# Refining a nanobody against acylphosphatase

The target is acylphosphatase from Oceanobacillus iheyensis.

Target sequence: MRHIKVNVKGQVQGVGFRYFTQQAATENAIVGWVRNEDDGSVLIEAQGEDKNVDAFLNEVEKGPTKFARVQDMEVKELAEDTELTKFEVKY

Starting nanobody (VHH), numbered sequentially along the chain: QVQLVESGGGLVQAGGSLRLSCAASRYTDSTKLVAWFRRAPGKEREFVAAIYWRLDSTYYADSVKGRFTISRDHAKNTVSLQMNSLRPEDTAVYYCAIARRHFTGPEEEKYDYWGQGTRVTVSA

Every structure here is computed, and every binding outcome is inferred from those models rather than measured.

## Step 1: L55I + H102Y + K110R

Together, L55I + H102Y + K110R are predicted to diminish binding relative to the starting nanobody, our current lead. They move a side-chain branch in CDR2, and in CDR3 they enlarge a ring and exchange one positive group for another. Neither design can be placed reliably on the target, so contacts cannot explain the result, and all three substitutions are dropped.

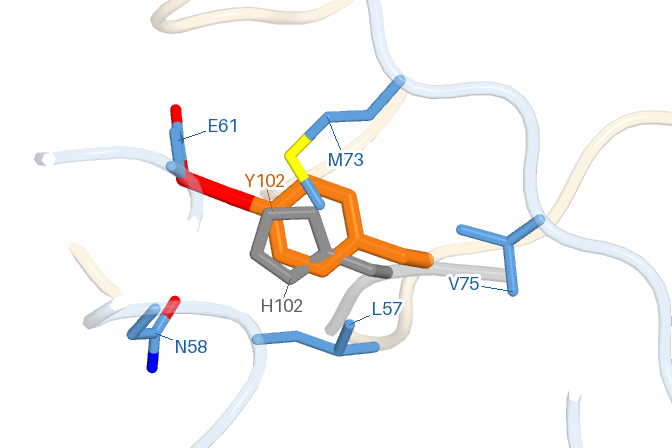
H102Y is shown with the old side chain in gray, the new one in orange, and target L57, N58, E61, M73 and V75 in blue. Each close-up shows one of several predicted models, with close polar atoms joined by dashes; the discussion ignores those that don't recur across predictions.

## Step 2: L55T

The predicted effect of L55T is negative. Threonine makes this CDR2 side chain shorter and more polar. Losing hydrophobic surface could matter, but the binding geometry is uncertain before and after. Leucine stays.

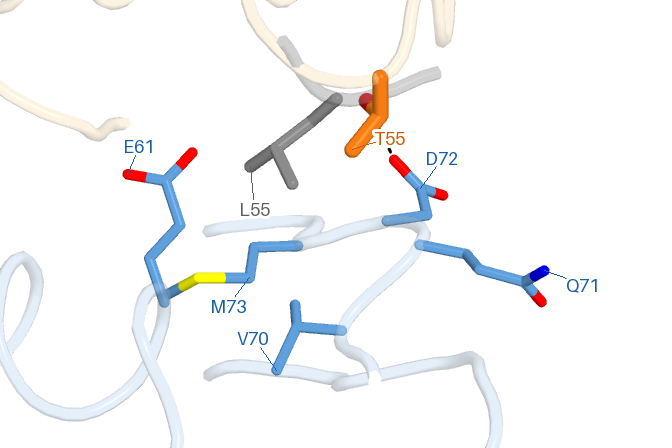
L55T is shown with target E61 and V70 to M73.

## Step 3: R101H

In CDR3, R101H is predicted to diminish binding. A long, positive side chain gives way to a compact, mostly neutral ring. Reach and charge change together, and without a dependable pose neither can be tied to a target contact. The current lead keeps arginine.

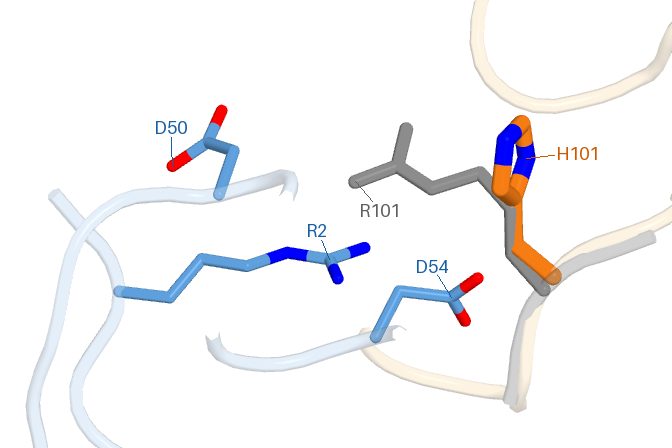
R101H appears beside target R2, D50 and D54.

## Step 4: H102N

H102N has a negative predicted effect and is discarded. Asparagine can mimic some of histidine's hydrogen bonds but lacks its ring, so polarity alone may not suffice at this CDR3 position. The inference is tentative, since neither model settles on a binding mode.

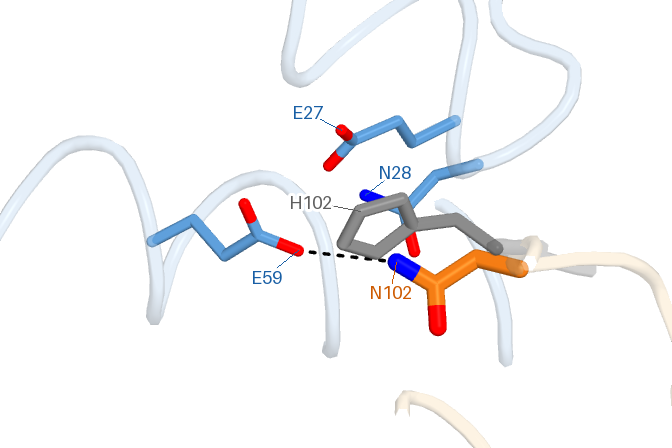
H102N is shown near target E27, N28 and E59, with the old binder laid onto the new pose.

## Step 5: K32E + L55I + D56S

The combination K32E + L55I + D56S is predicted to diminish binding. It reverses a charge in CDR1 while reshaping a hydrophobic side chain and removing an acid in CDR2. Placement on the target remains unreliable and the three effects cannot be separated, so we move on with the starting sequence.

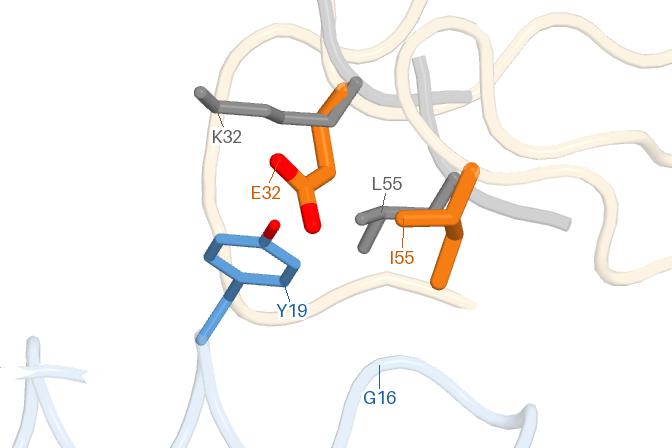
L55I and K32E are shown with target G16 and Y19, the old binder superposed on the new pose.

## Step 6: L55K + D56L + S57Y

For L55K + D56L + S57Y, the predicted effect is negative. Three consecutive CDR2 residues change character: hydrophobic to positive, acidic to hydrophobic, and small to aromatic. No trustworthy contacts show which change is costly, and none is retained.

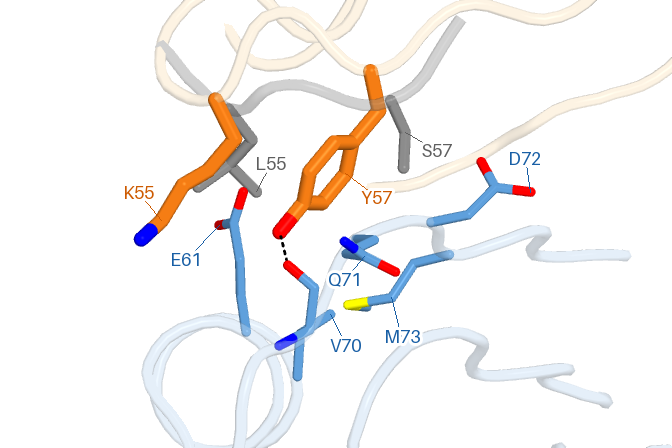
S57Y and L55K appear with target E61 and V70 to M73, the old binder overlaid on the new pose.

## Step 7: R101Y

R101Y is predicted to leave binding about unchanged, so the current lead stands. Because tyrosine is uncharged, a positive charge seems dispensable at this CDR3 position. Comparison with histidine in step 3 suggests that size or reach matters more, although the poses are too uncertain to confirm it.

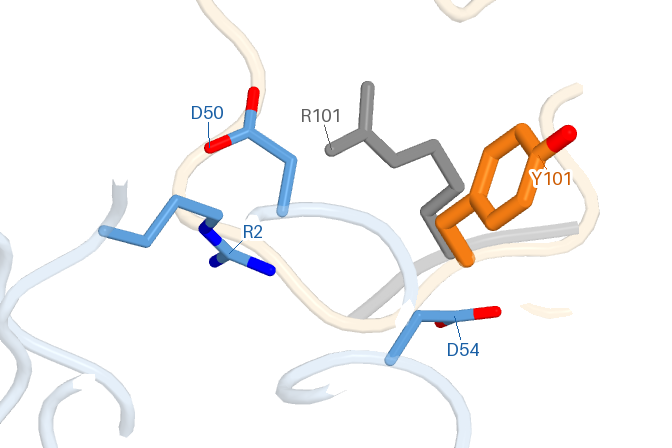
R101Y is shown beside target R2, D50 and D54.

## Step 8: L55I

On its own, L55I is predicted to diminish binding, and it is set aside. Isoleucine matches leucine in size but branches next to the backbone, as threonine does. The pose is still unresolved, yet the two single substitutions suggest that this CDR2 position is sensitive to shape.

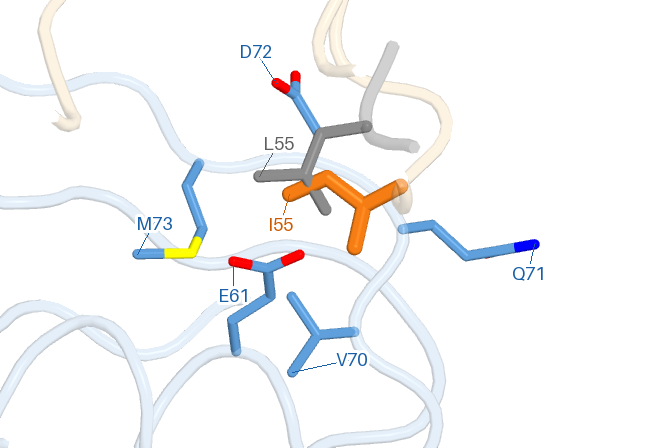
L55I is drawn with target E61 and V70 to M73.

## Step 9: L55N + R101D

The pair L55N + R101D has a negative predicted effect. It puts a polar amide in place of the CDR2 leucine and a short acid in place of the CDR3 arginine. Either could be responsible, and the models offer no reliable interface to decide between them. Both are dropped.

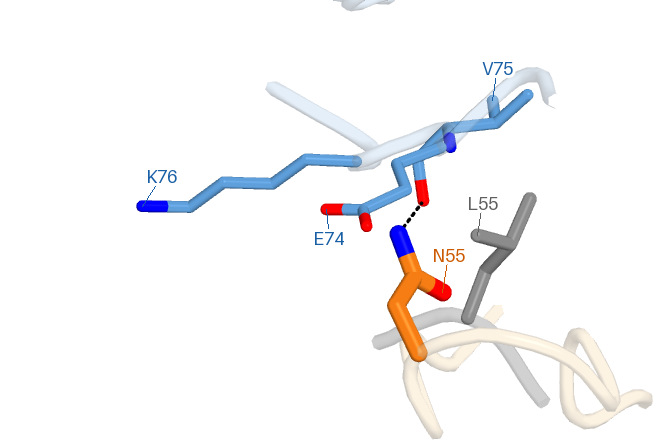
L55N is shown near target E74, V75 and K76, with the old binder laid onto the new pose.

## Step 10: H102K

H102K is predicted to diminish binding, so histidine remains. Lysine brings a flexible, positive chain to CDR3 and, like asparagine, removes the ring. Histidine's particular shape may be useful here, but there is no firm pose against which to check that idea.

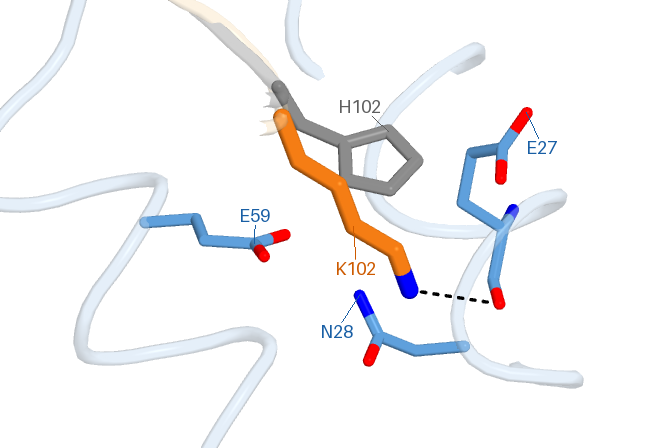
H102K appears with target E27, N28 and E59, the old binder superposed on the new pose.

## Step 11: T104S + E108P

T104S + E108P is predicted to boost binding greatly, and this variant becomes the current lead. The nanobody now adopts a well-defined pose. In CDR2, its Y52 hydrogen bonds to the backbone of target M73, while its L55 rests against target E61 on a helix and V70 to M73 on a strand.

The two substituted CDR3 residues contribute little direct contact: S104 only grazes target V75, and P108 has no consistent partner. Proline may restrict the loop to a useful shape, or removing a glutamate may ease the approach to an acidic surface. Both ideas are inferences, and the smaller serine could also contribute.

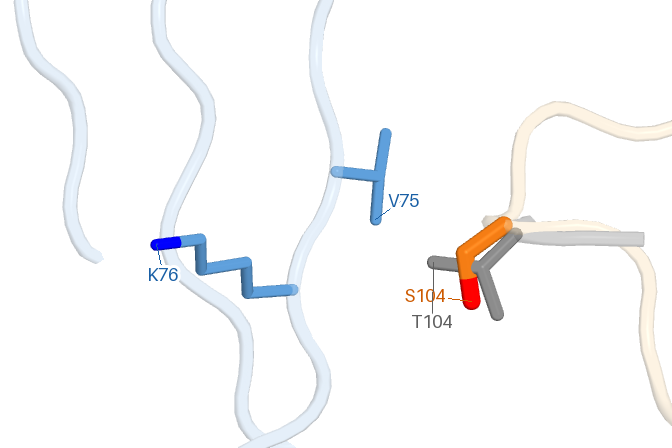
T104S is shown with target V75 and K76.

## Step 12: Y59E + S104M

The predicted effect of Y59E + S104M is strongly negative. In the current lead, CDR2 residue Y59 lightly brushes target M73, E74 and V75, and S104 just reaches target V75. With the substitutions, the defined pose is lost. Glutamate may be repelled by the acidic strand, or methionine may crowd the CDR3 side of the interface. Neither is kept.

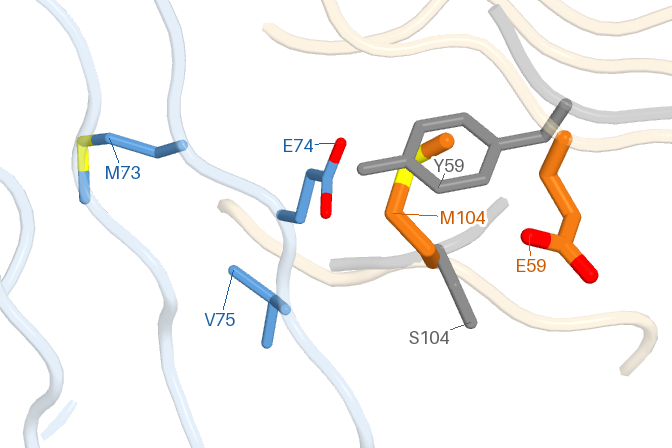
Y59E and S104M are drawn with target M73, E74 and V75.

## Step 13: Y52R

Y52R has a roughly neutral predicted effect and is not adopted at this step. Arginine preserves tyrosine's hydrogen bond to the target M73 backbone and adds packing against target V75. Elsewhere, binder K32 gains a hydrogen bond to target N58, and binder R54 gains packing and a salt bridge with target E61.

However, binder D56 loses its packing against target D72, as does binder H102 against target N58. The gains and losses may simply offset each other.

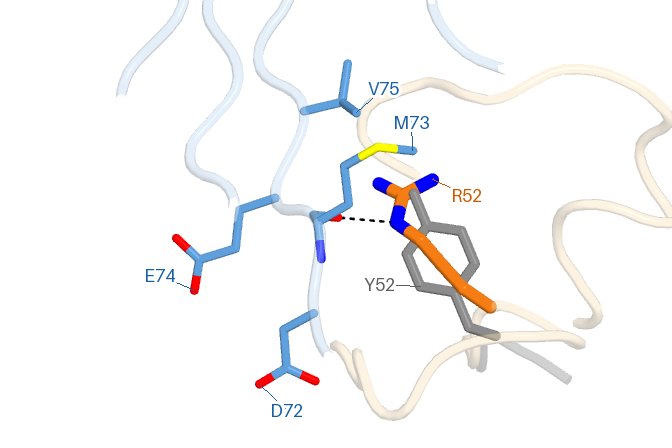
Y52R is shown beside target D72 to V75.

## Step 14: F103W

With F103W, predicted binding is essentially unchanged. The CDR3 phenylalanine only skims target R2, V75 and E77, whereas tryptophan packs against V75 and uses its backbone to hydrogen bond to R2. Binder H102 also gains hydrogen bonds to target D54 and N58.

Meanwhile, binder S57 replaces Y52 as the partner of the target M73 backbone, and binder L55 and D56 lose contacts with target V70 and Q71, respectively. A closer fit in CDR3 appears to be traded against CDR2 contacts, and phenylalanine stays.

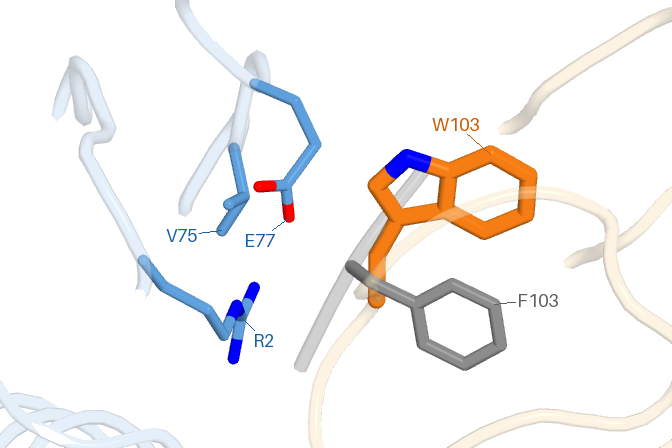
F103W appears with target R2, V75 and E77.

## Step 15: L55H + F103E

L55H + F103E is predicted to diminish binding sharply, leaving no dependable pose. Histidine replaces the leucine that lies across target E61 and V70 to M73, while glutamate puts a negative charge where phenylalanine approached target R2, V75 and E77. Lost hydrophobic packing and repulsion from E77 are both plausible causes. The current lead is retained.

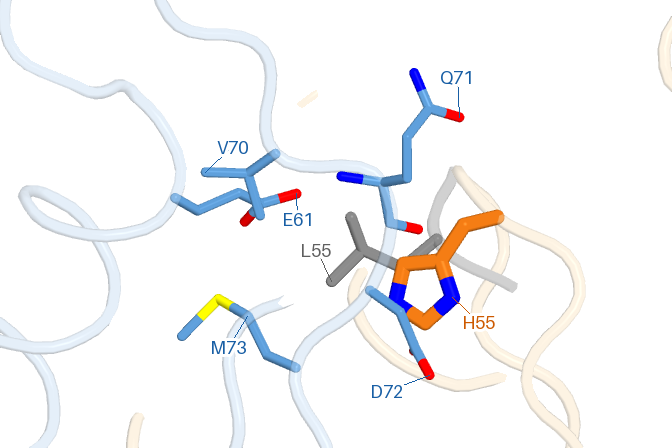
L55H is shown with target E61 and V70 to M73, the variant laid onto the earlier design's pose.

## Step 16: T31I + Y52R + P106T

The predicted effect of T31I + Y52R + P106T is positive, and all three enter the current lead. R52 keeps the hydrogen bond to the target M73 backbone and also packs against that residue. Binder S57 and Y59 gain hydrogen bonds to the same backbone, while binder L55, D56 and S57 give up contacts with target D72.

Positions 31 in CDR1 and 106 in CDR3 make no persistent target contact before or after. Since Y52R alone was neutral, the gain seems to need at least one of these companions, perhaps acting through loop shape.

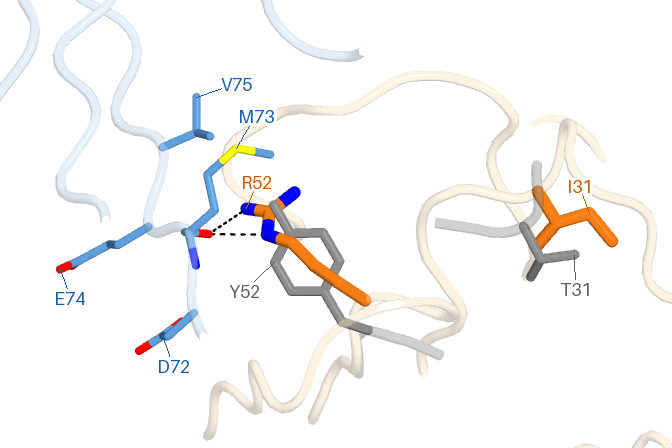
Y52R and T31I are shown with target D72 to V75.

## Step 17: L33F

L33F is predicted to boost binding and joins the current lead. Neither side chain at this CDR1 position engages the target consistently, so the benefit is probably indirect, with the larger ring adjusting how the loops sit.

Binder R52 gains a salt bridge with target D72, and binder L55 packs against D72 again. This comes despite the loss of the salt bridge from binder K32 to target E61, and of hydrogen bonds from binder D56 and S57 to the target backbone at Q71 and M73.

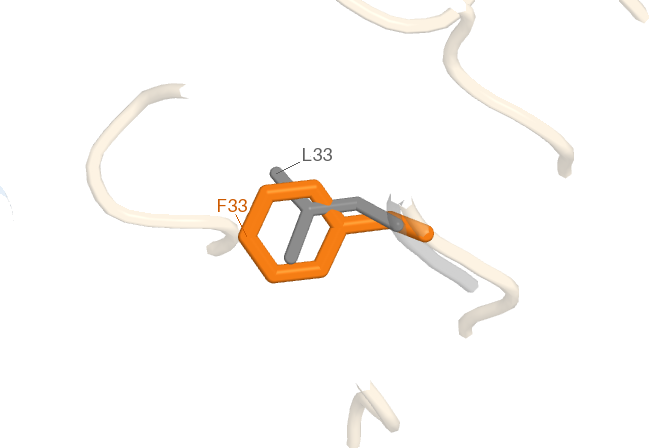
L33F is shown with no target residue close enough to be drawn.

## Step 18: R52M

R52M has a strongly negative predicted effect, so arginine stays. Methionine is long and flexible but cannot supply the salt bridge to target D72 or donate a hydrogen bond to the target M73 backbone, and it makes only glancing contact with M73. Binder R54 also loses packing against target E61, and contacts regained by binder K32, L55 and D56 do not compensate.

Tyrosine and arginine performed similarly in step 13, so their shared ability to hydrogen bond may matter at least as much as charge.

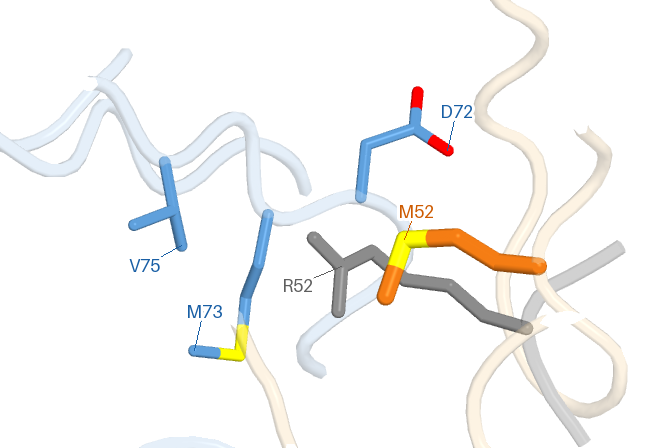
R52M is drawn with target D72, M73 and V75.

## Step 19: R52L + L55Y + S57R

R52L + L55Y + S57R is predicted to diminish binding greatly and is discarded. L52 loses arginine's polar interactions and scarcely reaches target D72 and M73. Y55 keeps leucine's packing partners and adds a hydrogen bond to target E61. R57 trades serine's hydrogen bond and packing at target D72 for a salt bridge, but sits near the like-charged target K9.

Binder Y59 loses its hydrogen bonds to target D72 and M73. Target E77 loses its salt bridge with binder K110 and now lies near the acidic binder E107, although binder K32 regains its bridge to target E61. The loss at position 52 echoes step 18, but this combination cannot isolate the cause.

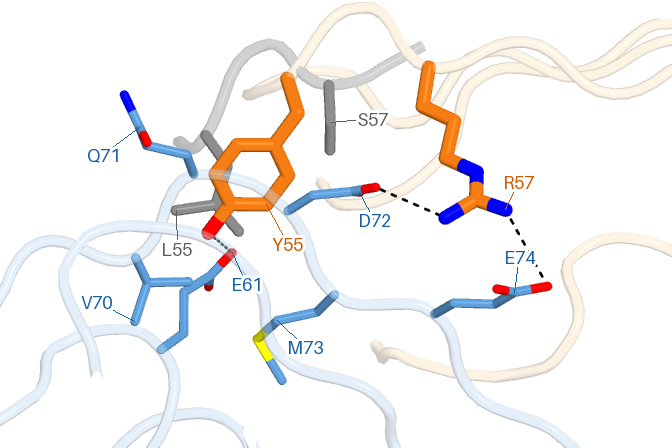
L55Y and S57R appear with target E61 and V70 to E74.

## The resulting design

The best design overall comes from step 17. It carries T31I + L33F + Y52R + T104S + P106T + E108P, has a confidently modelled interface, and is predicted to bind far better than the start.

Final sequence: QVQLVESGGGLVQAGGSLRLSCAASRYTDSIKFVAWFRRAPGKEREFVAAIRWRLDSTYYADSVKGRFTISRDHAKNTVSLQMNSLRPEDTAVYYCAIARRHFSGTEPEKYDYWGQGTRVTVSA

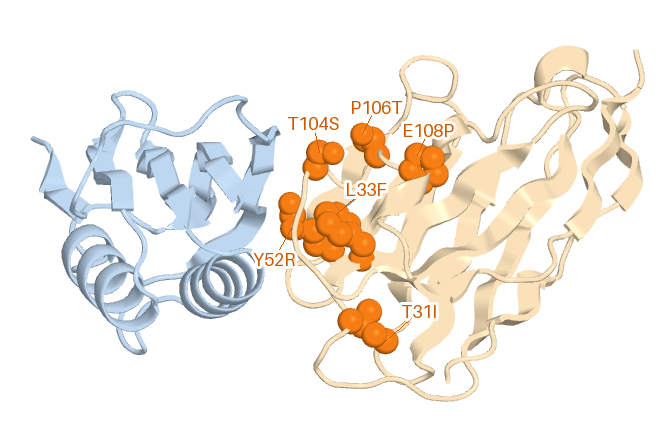
The whole final complex is shown with the target in pale blue, the binder in pale orange, and side chains that differ from the start as orange spheres.

## What this target wants from a binder

The predictions favor a binder that meets a largely acidic helix-and-strand surface with hydrogen-bond donors, well-placed positive charges and fitted packing. CDR2 carries much of the interface. Position 52 favors a long donor that reaches the target M73 backbone, with arginine also pairing with target D72. Leucine suits position 55, against target E61 and V70 to D72. Around them, binder R54 pairs with target E61, and the hydroxyl-bearing S57 and Y59 hydrogen bond to target D72, with Y59 also reaching the M73 backbone.

In CDR3, the models favor histidine at 102, which packs against target L57, E61 and M73 while its backbone bonds to target R2. Position 101, lying against target D54, accepted arginine or tyrosine in the starting design. Lysines complete the interface, with binder K110 pairing with target E77 and CDR1 residue K32 hydrogen bonding to target N58. Residues with little direct contact also deserve keeping: F33, the S104 and P108 pair, and I31 and T106 alongside R52.

The predictions argue against nonpolar side chains at binder position 52, branching next to the backbone at 55, histidine at 101, and asparagine or lysine at 102. New acids at 59, 101 and 103 also look unfavorable, though each was tried only in combination.